The target is a SpoVT-AbrB domain-containing protein from Thermococcaceae.

Target sequence: MDVLAKFHTTVHRIGRIIIPAGTRKFYGIEQGDFVEIKIVKYEGEEPKEGTFTARVGEQGSVIIPKALRDVIGIKPGEVIEVLLLGHYKPRN

Starting minibinder sequence: DEDKEEFIELLYDFIQYYVENIGGPEIFKSLFKNNSKEEIKEMLRKMSDEQLEDAADFFQKAFEKELKKRQ

The two are predicted to dock like this:
Amino acid sequence: MDVLAKFHTTVHRIGRIIIPAGTRKFYGIEQGDFVEIKIVKYEGEEPKEGTFTARVGEQGSVIIPKALRDVIGIKPGEVIEVLLLGHYKPRN
Amino acid sequence: DEDKEEFIELLYDFIQYYVENIGGPEIFKSLFKNNSKEEIKEMLRKMSDEQLEDAADFFQKAFEKELKKRQ
């Protein structure tokens, strides 16, 4: 499993995070594309993590699923580690 | 609320993609056929944050399930 990029970002209200513009430009990630993402939160001795696929919105926004946020314990305002695992164009 | 509006835009876009490319439930197909984007977004704006989050999770999970079938 290749990690294409690793960045840290603040979780916004309702689970929104932003893929950095440099990362998007480097990989050609545009609005409407899909990304495969791994989220890591370091809390205590064991990191909590999960993966999901998301559609990329305007300005590089993606939404972390609510179910995953609940399991990991992600709250707005927190800084989390994001691993970009893949990206692909919408089906066509 | 800027975050909510962004969420609604993303959710609308994802549902539209899902219906057009995967073929979601009949009720969603009719919704998109009979209503404008703004009408559908207004319906989404009336939903609570929790309801919107549940809907987003439903479609995201359904999408991932459909991807596995097509491999």
């Amino acid at each position: 499993m290749d990690v294409l990029a690793k960045f840290h970002t603040t979780v916004h209200r309702i689970g929104r995070i932003i893929i950095p513009a440099g990362t998007r430009k480097f990989y050609g990630i545009e609005q409407g594309d899909f990304v495969e993402i791994k989220i890591v939160k370091y809390e205590g001795e064991e990191p909590k993590e999960g993966t999901f696929t998301a559609r990329v919105g305007e300005q590089g926004s993606v939404i972390i699923p609510k179910a995953l946020r609940d399991v990991i314990g992600i709250k707005p305002g927190e800084v989390i580690e994001v691993l970009l695992l893949g990206h692909y164009k919408p089906r066509n | 609320d800027e975050d909510k509006e962004e969420f609604i835009e993303l959710l609308y876009d994802f549902i539209q993609y899902y219906v057009e490319n995967i073929g979601g439930p009949e009720i969603f197909k009719s919704l998109f056929k009979n209503n404008s984007k703004e009408e559908i977004k207004e319906m989404l704006r009336k939903m609570s944050d929790e309801q919107l989050e549940d809907a987003a999770d439903f479609f995201q999970k359904a999408f991932e399930k459909e991807l596995k079938k097509r491999q």

All structures and effects on binding are computational predictions, not measurements.

The first design introduces D13E in binder helix 1, where Asp13 only grazes target Arg55. Predicted affinity is lower, and the starting binder remains the parent sequence. Glu13 forms a salt bridge with Arg55, so the contacts do not explain the loss.

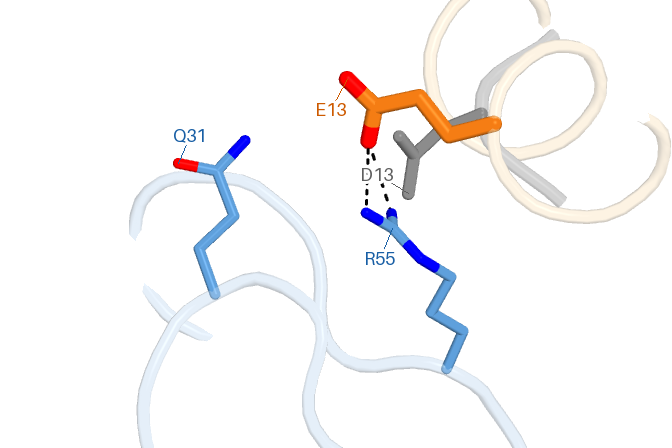
D13E beside target Gln31 and Arg55, with the old side chain gray, the new one orange and target residues blue. Only one of the repeated predictions is pictured each time, with dashes for its possible hydrogen bonds; only those that persist from model to model count as bonds in the text.

F14N replaces a helix 1 phenylalanine that rests against target Phe34 and Arg55. The result is a large predicted gain, and this design becomes the parent sequence. Asn14 hydrogen-bonds to Arg55, suggesting that a small polar partner suits this arginine better than an aromatic ring. Contacts also shift along the helix, with binder Asp3 reaching target His12 and the Arg13 backbone.

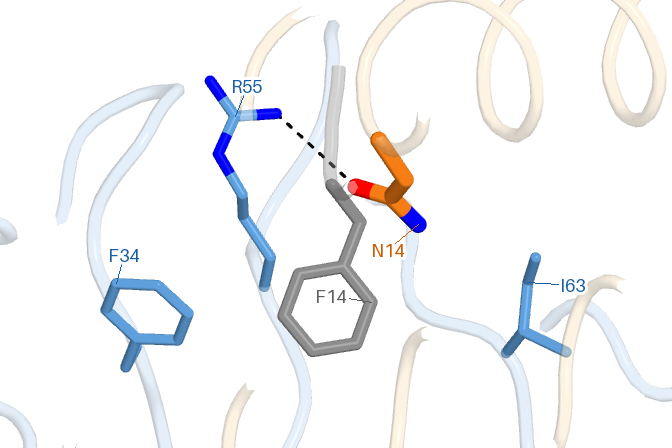
F14N with target Phe34, Arg55 and Ile63.

D57P/E64L alters binder helix 4. Asp57 lies against target Pro65 and Lys66 and hydrogen-bonds to the backbone of Lys66 and Ala67, while binder Glu64 bonds to the backbone of target Thr53. The pair is predicted to destabilize the complex greatly. No reliable bound arrangement emerges. Neither new side chain can hydrogen-bond, and proline may distort the helix, but their effects cannot be separated.

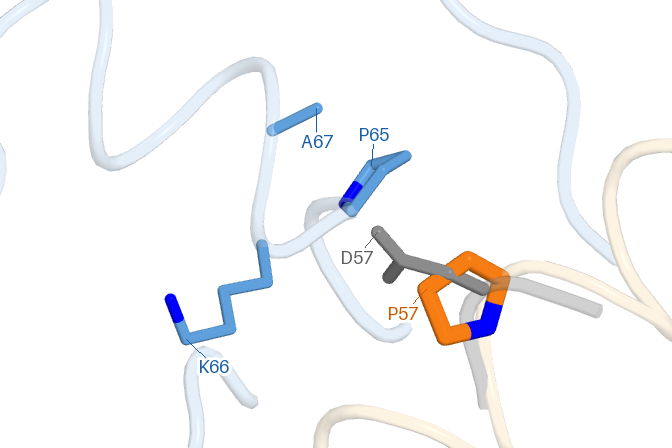
D57P with target Pro65, Lys66 and Ala67.

In D3M/Y17R, the binder gives up an aspartate that contacts target His12, Arg13 and Arg16 and a tyrosine that covers target Phe34, Arg55 and Pro90. It is predicted to bind far worse and cannot be placed with confidence. Losing the salt bridge to Arg16 or putting a positive charge near Arg55 could each contribute.

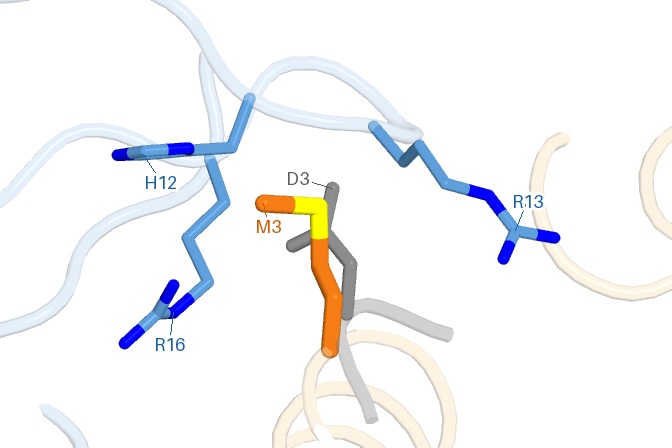
D3M with target His12, Arg13 and Arg16.

D1W/D57Y exchanges binder Asp1, which pairs with target Arg13, and binder Asp57, which holds the target backbone at Lys66 and Ala67. A large predicted loss follows, leaving the binding mode uncertain. Trading acids for bulky aromatics probably suits this basic surface poorly.

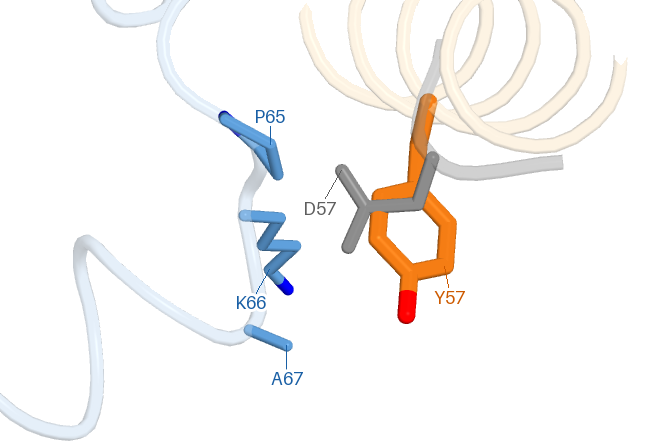
D57Y with target Pro65, Lys66 and Ala67.

E64K reverses the charge of the binder residue bonded to the target Thr53 backbone. Predicted affinity falls. Lys64 still touches Thr53 but lacks the hydrogen bond, which suggests that contact alone is insufficient here.

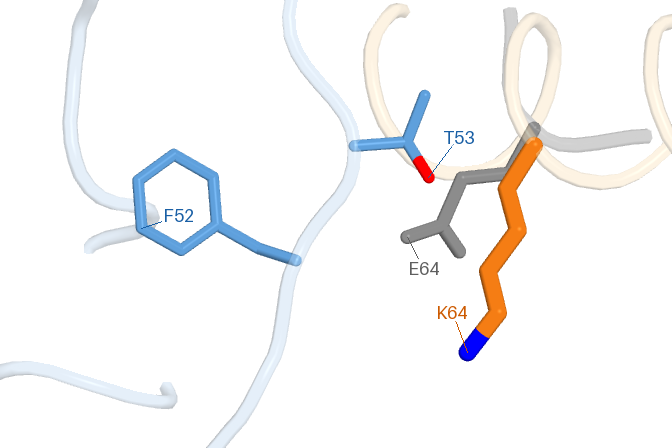
E64K with target Phe52 and Thr53.

E6I/E64H changes the same Thr53 partner together with binder Glu6, which leans on target Arg16. Predicted affinity is essentially unchanged, and the parent sequence is retained. Ile6 keeps the Arg16 contact and His64 hydrogen-bonds to Thr53, so each may do its predecessor's job.

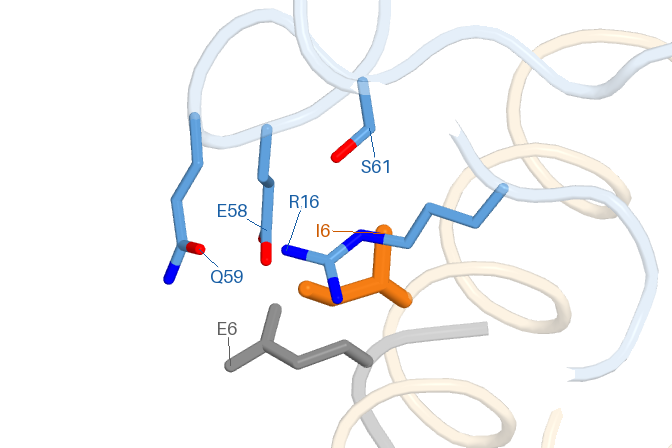
E6I with target Arg16, Glu58, Gln59 and Ser61.

E6I/E9N replaces binder Glu6, against target Arg16, and binder Glu9, close to the like charge of target Glu58. The design is predicted to bind better, and both mutations are carried forward. Ile6 now touches Arg16 and Glu58, Asn9 hydrogen-bonds to Glu58, and binder Glu2 gains a bond to target Gln59. Relief of repulsion around Glu58 is a likely reason, although E9N is not tested alone.

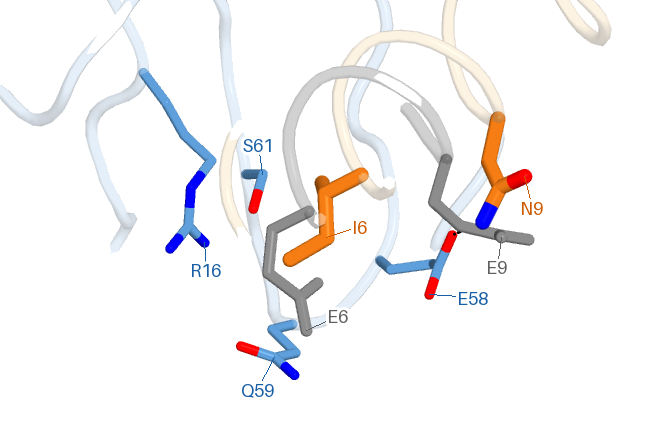
E6I/E9N with target Arg16, Glu58, Gln59 and Ser61.

D13E recurs in this new parent sequence, where binder Asp13 makes a backbone hydrogen bond with target Arg55. Predicted binding stays about the same, and the mutation is not kept. Glu13 preserves that bond and adds one to target Gln31, perhaps offset by lost contacts such as that of binder Leu10 with Arg55.

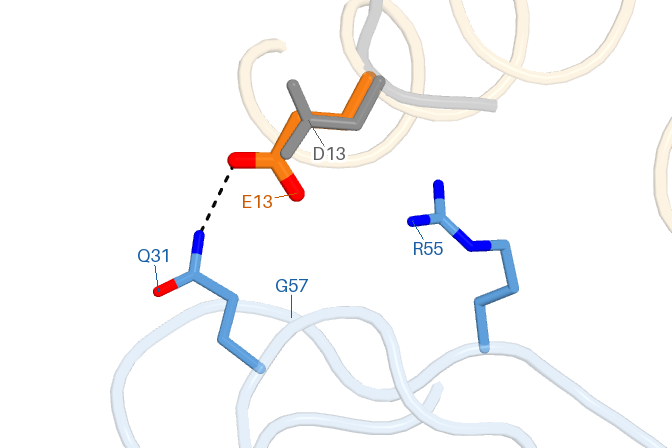
D13E with target Gln31, Arg55 and Gly57.

D49E/E66Y lengthens the binder acid paired with target Arg13 and replaces a glutamate that merely brushes target Arg91. These mutations are predicted to stabilize the complex, and both enter the parent sequence. Glu49 keeps the salt bridge and also reaches target Ile14, whereas Tyr66 makes no persistent contact. Binder Tyr17 gains a hydrogen bond to the target backbone at Pro90, and binder Arg70 does so at Lys89 and Pro90. Either the longer acid or these indirect changes could account for the improvement.

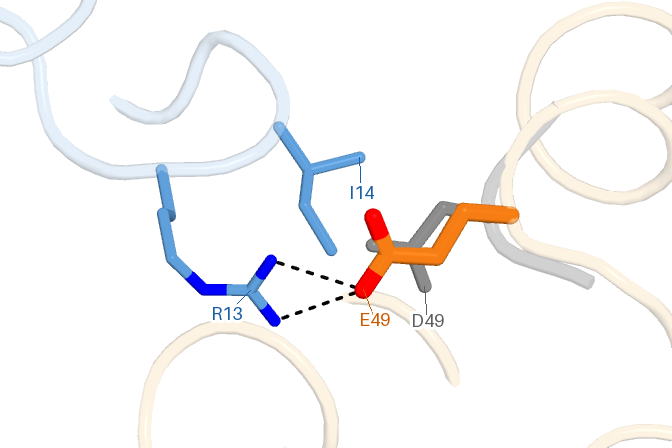
D49E with target Arg13 and Ile14.

D54N neutralizes a binder aspartate in marginal contact with target Lys66. There is no appreciable predicted effect, and the parent sequence stands. Asn54 has no stable partner on the target, consistent with a peripheral position.

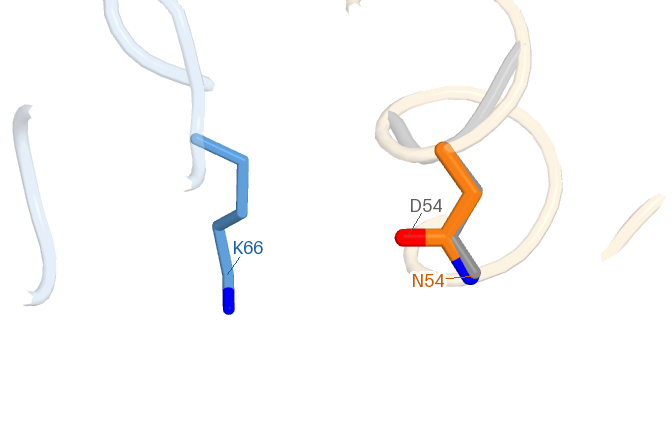
D54N with target Lys66.

L67E/R70D affects the end of binder helix 4, where Leu67 touches target Phe34 and Arg70 hydrogen-bonds to target Asn92 and the backbone of Lys89 and Pro90. This design is predicted to bind worse. Both new acids form salt bridges with target Arg91, and Glu67 meets target Tyr88. These interactions apparently do not repay the lost hydrophobic contact and hydrogen bonds.

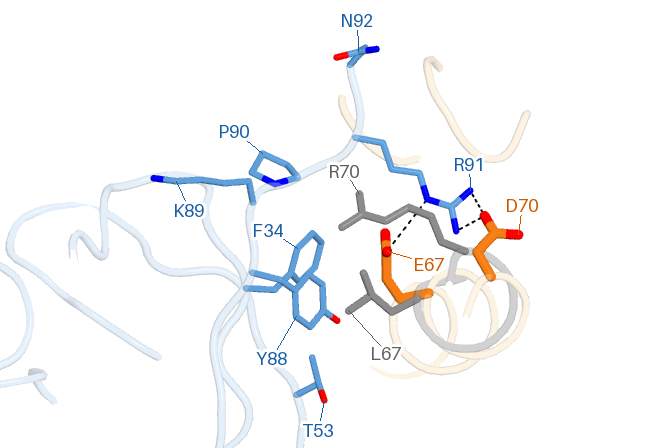
L67E/R70D with target Phe34, Thr53, Tyr88, Lys89, Pro90, Arg91 and Asn92.

L10V/R70M shortens binder Leu10, which sits on target Arg55 and Gly57, and again replaces the arginine bonded to target Lys89, Pro90 and Asn92. The outcome is a predicted loss. Val10 contacts target Gly57 and Ile63, while Met70 scarcely reaches target Arg91. The missing Arg70 hydrogen bonds would explain both this design and the preceding one, but neither isolates that position.

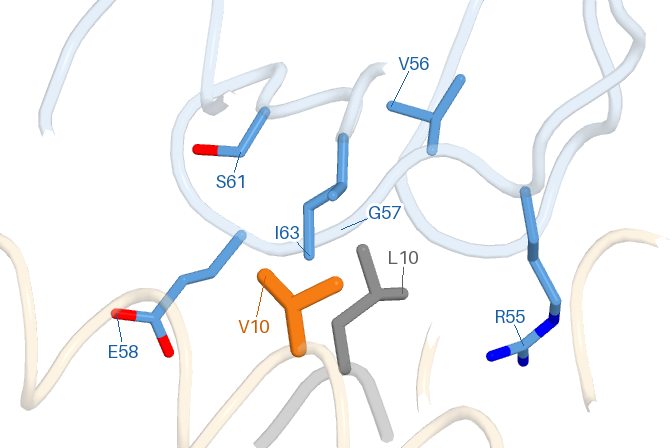
L10V with target Arg55, Val56, Gly57, Glu58, Ser61 and Ile63.

D3L/D57S substitutes binder Asp3, which bonds to target His12 and pairs with Arg16, and binder Asp57, the backbone partner of target Lys66 and Ala67. Predicted affinity is much lower. Leu3 rests against target Arg13 and Arg16 without polar bonds, and Ser57 has no lasting contact. The binder probably loses polar anchoring on both helices at once.

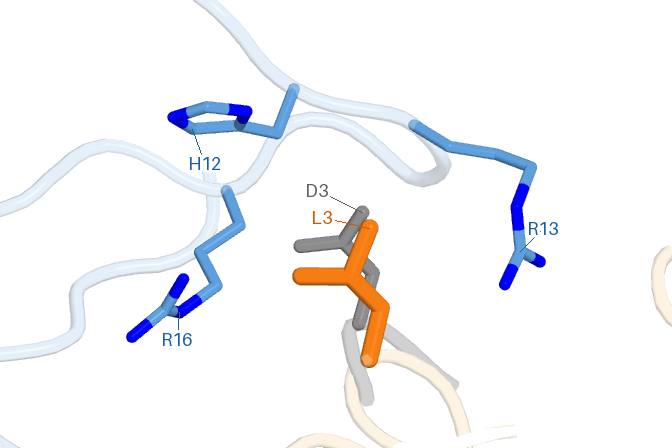
D3L with target His12, Arg13 and Arg16.

L10M/E64H changes the binder leucine on target Arg55 and Gly57 and the glutamate bonded to target Thr53. Predicted affinity holds level, and neither mutation is adopted. Met10 extends across target Gly57, Ser61, Val62 and Ile63, and His64 again hydrogen-bonds to Thr53. Both look like workable substitutes.

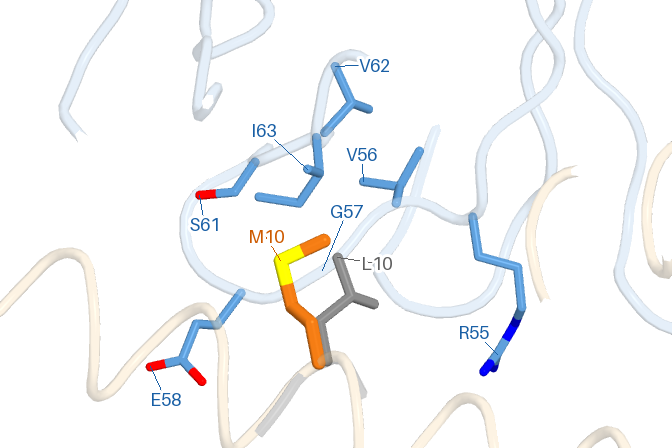
L10M with target Arg55, Val56, Gly57, Glu58, Ser61, Val62 and Ile63.

E2K/L10M combines the same leucine mutation with a charge reversal at binder Glu2, which hydrogen-bonds to target Gln59. The design is predicted to bind about as well as the parent sequence, which is retained. Met10 makes the same contacts as before, while Lys2 loses the Gln59 bond, suggesting that this bond contributes little.

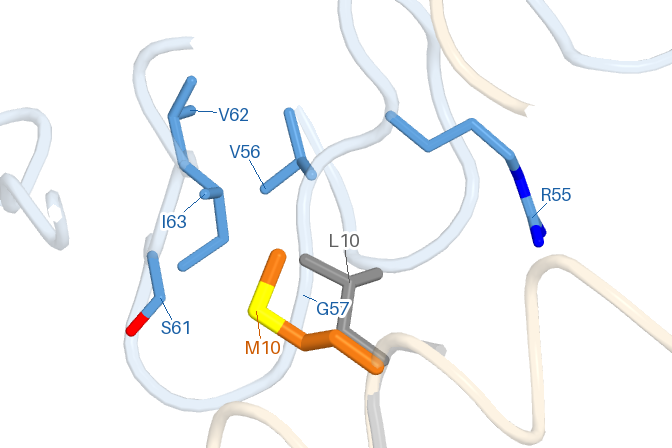
L10M with target Arg55, Val56, Gly57, Ser61, Val62 and Ile63.

D57E adds a methylene to the binder aspartate that nestles against target Pro65 and bonds to the Lys66 and Ala67 backbone. The mutation is predicted to destabilize the complex. Glu57 retains only a faint contact with Ala67. Because the charge is unchanged, the site appears to depend on the length of aspartate, which can align its carboxylate with the backbone amides.

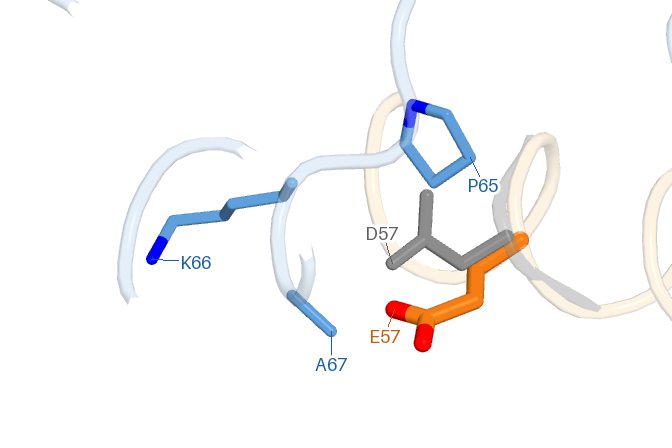
D57E with target Pro65, Lys66 and Ala67.

D3E/E64S lengthens the binder acid beside target His12, Arg13 and Arg16 and shortens the partner of target Thr53. Predicted affinity drops. Glu3 reproduces the aspartate's contacts, but Ser64 hardly reaches Thr53. The lost hydrogen bond would fit the E64K result, although helix 1 also sheds contacts with target Ile14, Arg55 and Gln59, so D3E may contribute.

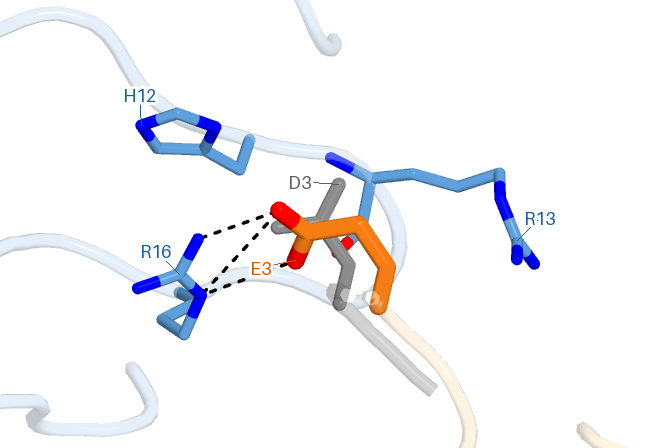
D3E with target His12, Arg13 and Arg16.

The best design overall carries E6I/E9N/F14N/D49E/E66Y. It has a confidently modelled interface and is predicted to bind far better than the starting binder.

Final sequence: DEDKEIFINLLYDNIQYYVENIGGPEIFKSLFKNNSKEEIKEMLRKMSEEQLEDAADFFQKAFEKYLKKRQ

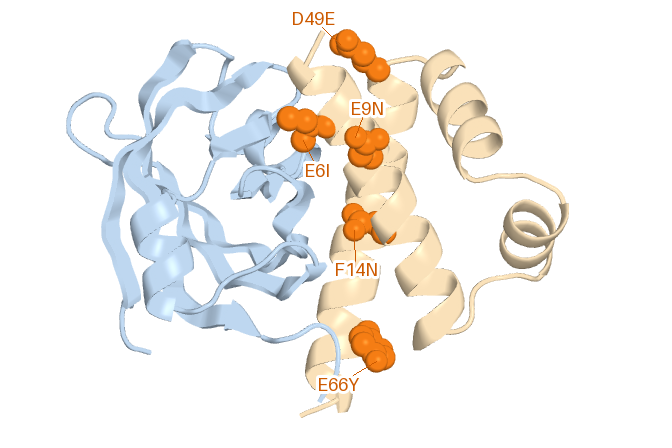
The final complex, with the target pale blue, the binder pale orange and side chains that differ from the start as orange spheres.

Against this largely basic site, the predictions favor precisely placed acids. The clearest case is binder Asp57 on the backbone of target Lys66 and Ala67, where even glutamate falls short. Binder position 64 favors a side chain that can hydrogen-bond to target Thr53, such as glutamate or, apparently, histidine. Acids at binder positions 1, 3, 49 and 53 pair with target Arg13, Arg16 and Arg69, although their individual contributions are unresolved.

Along the middle of helix 1, the predictions favor neutral residues: above all Asn14 facing target Arg55, and Ile6 with Asn9 beside target Glu58. Position 10 appears to accept leucine or methionine. Binder Phe7, Tyr17, Phe63 and Leu67 supply modelled hydrophobic contact with target Ile14, Ile63 and Phe34, and binder Arg70 holds the target's C-terminal loop, though none of these is tested alone.

The predictions disfavor designs that trade anchoring aspartates for hydrophobic residues or give up the hydrogen bonds made at binder positions 57, 64 and 70. A new salt bridge is not in itself enough for a predicted gain.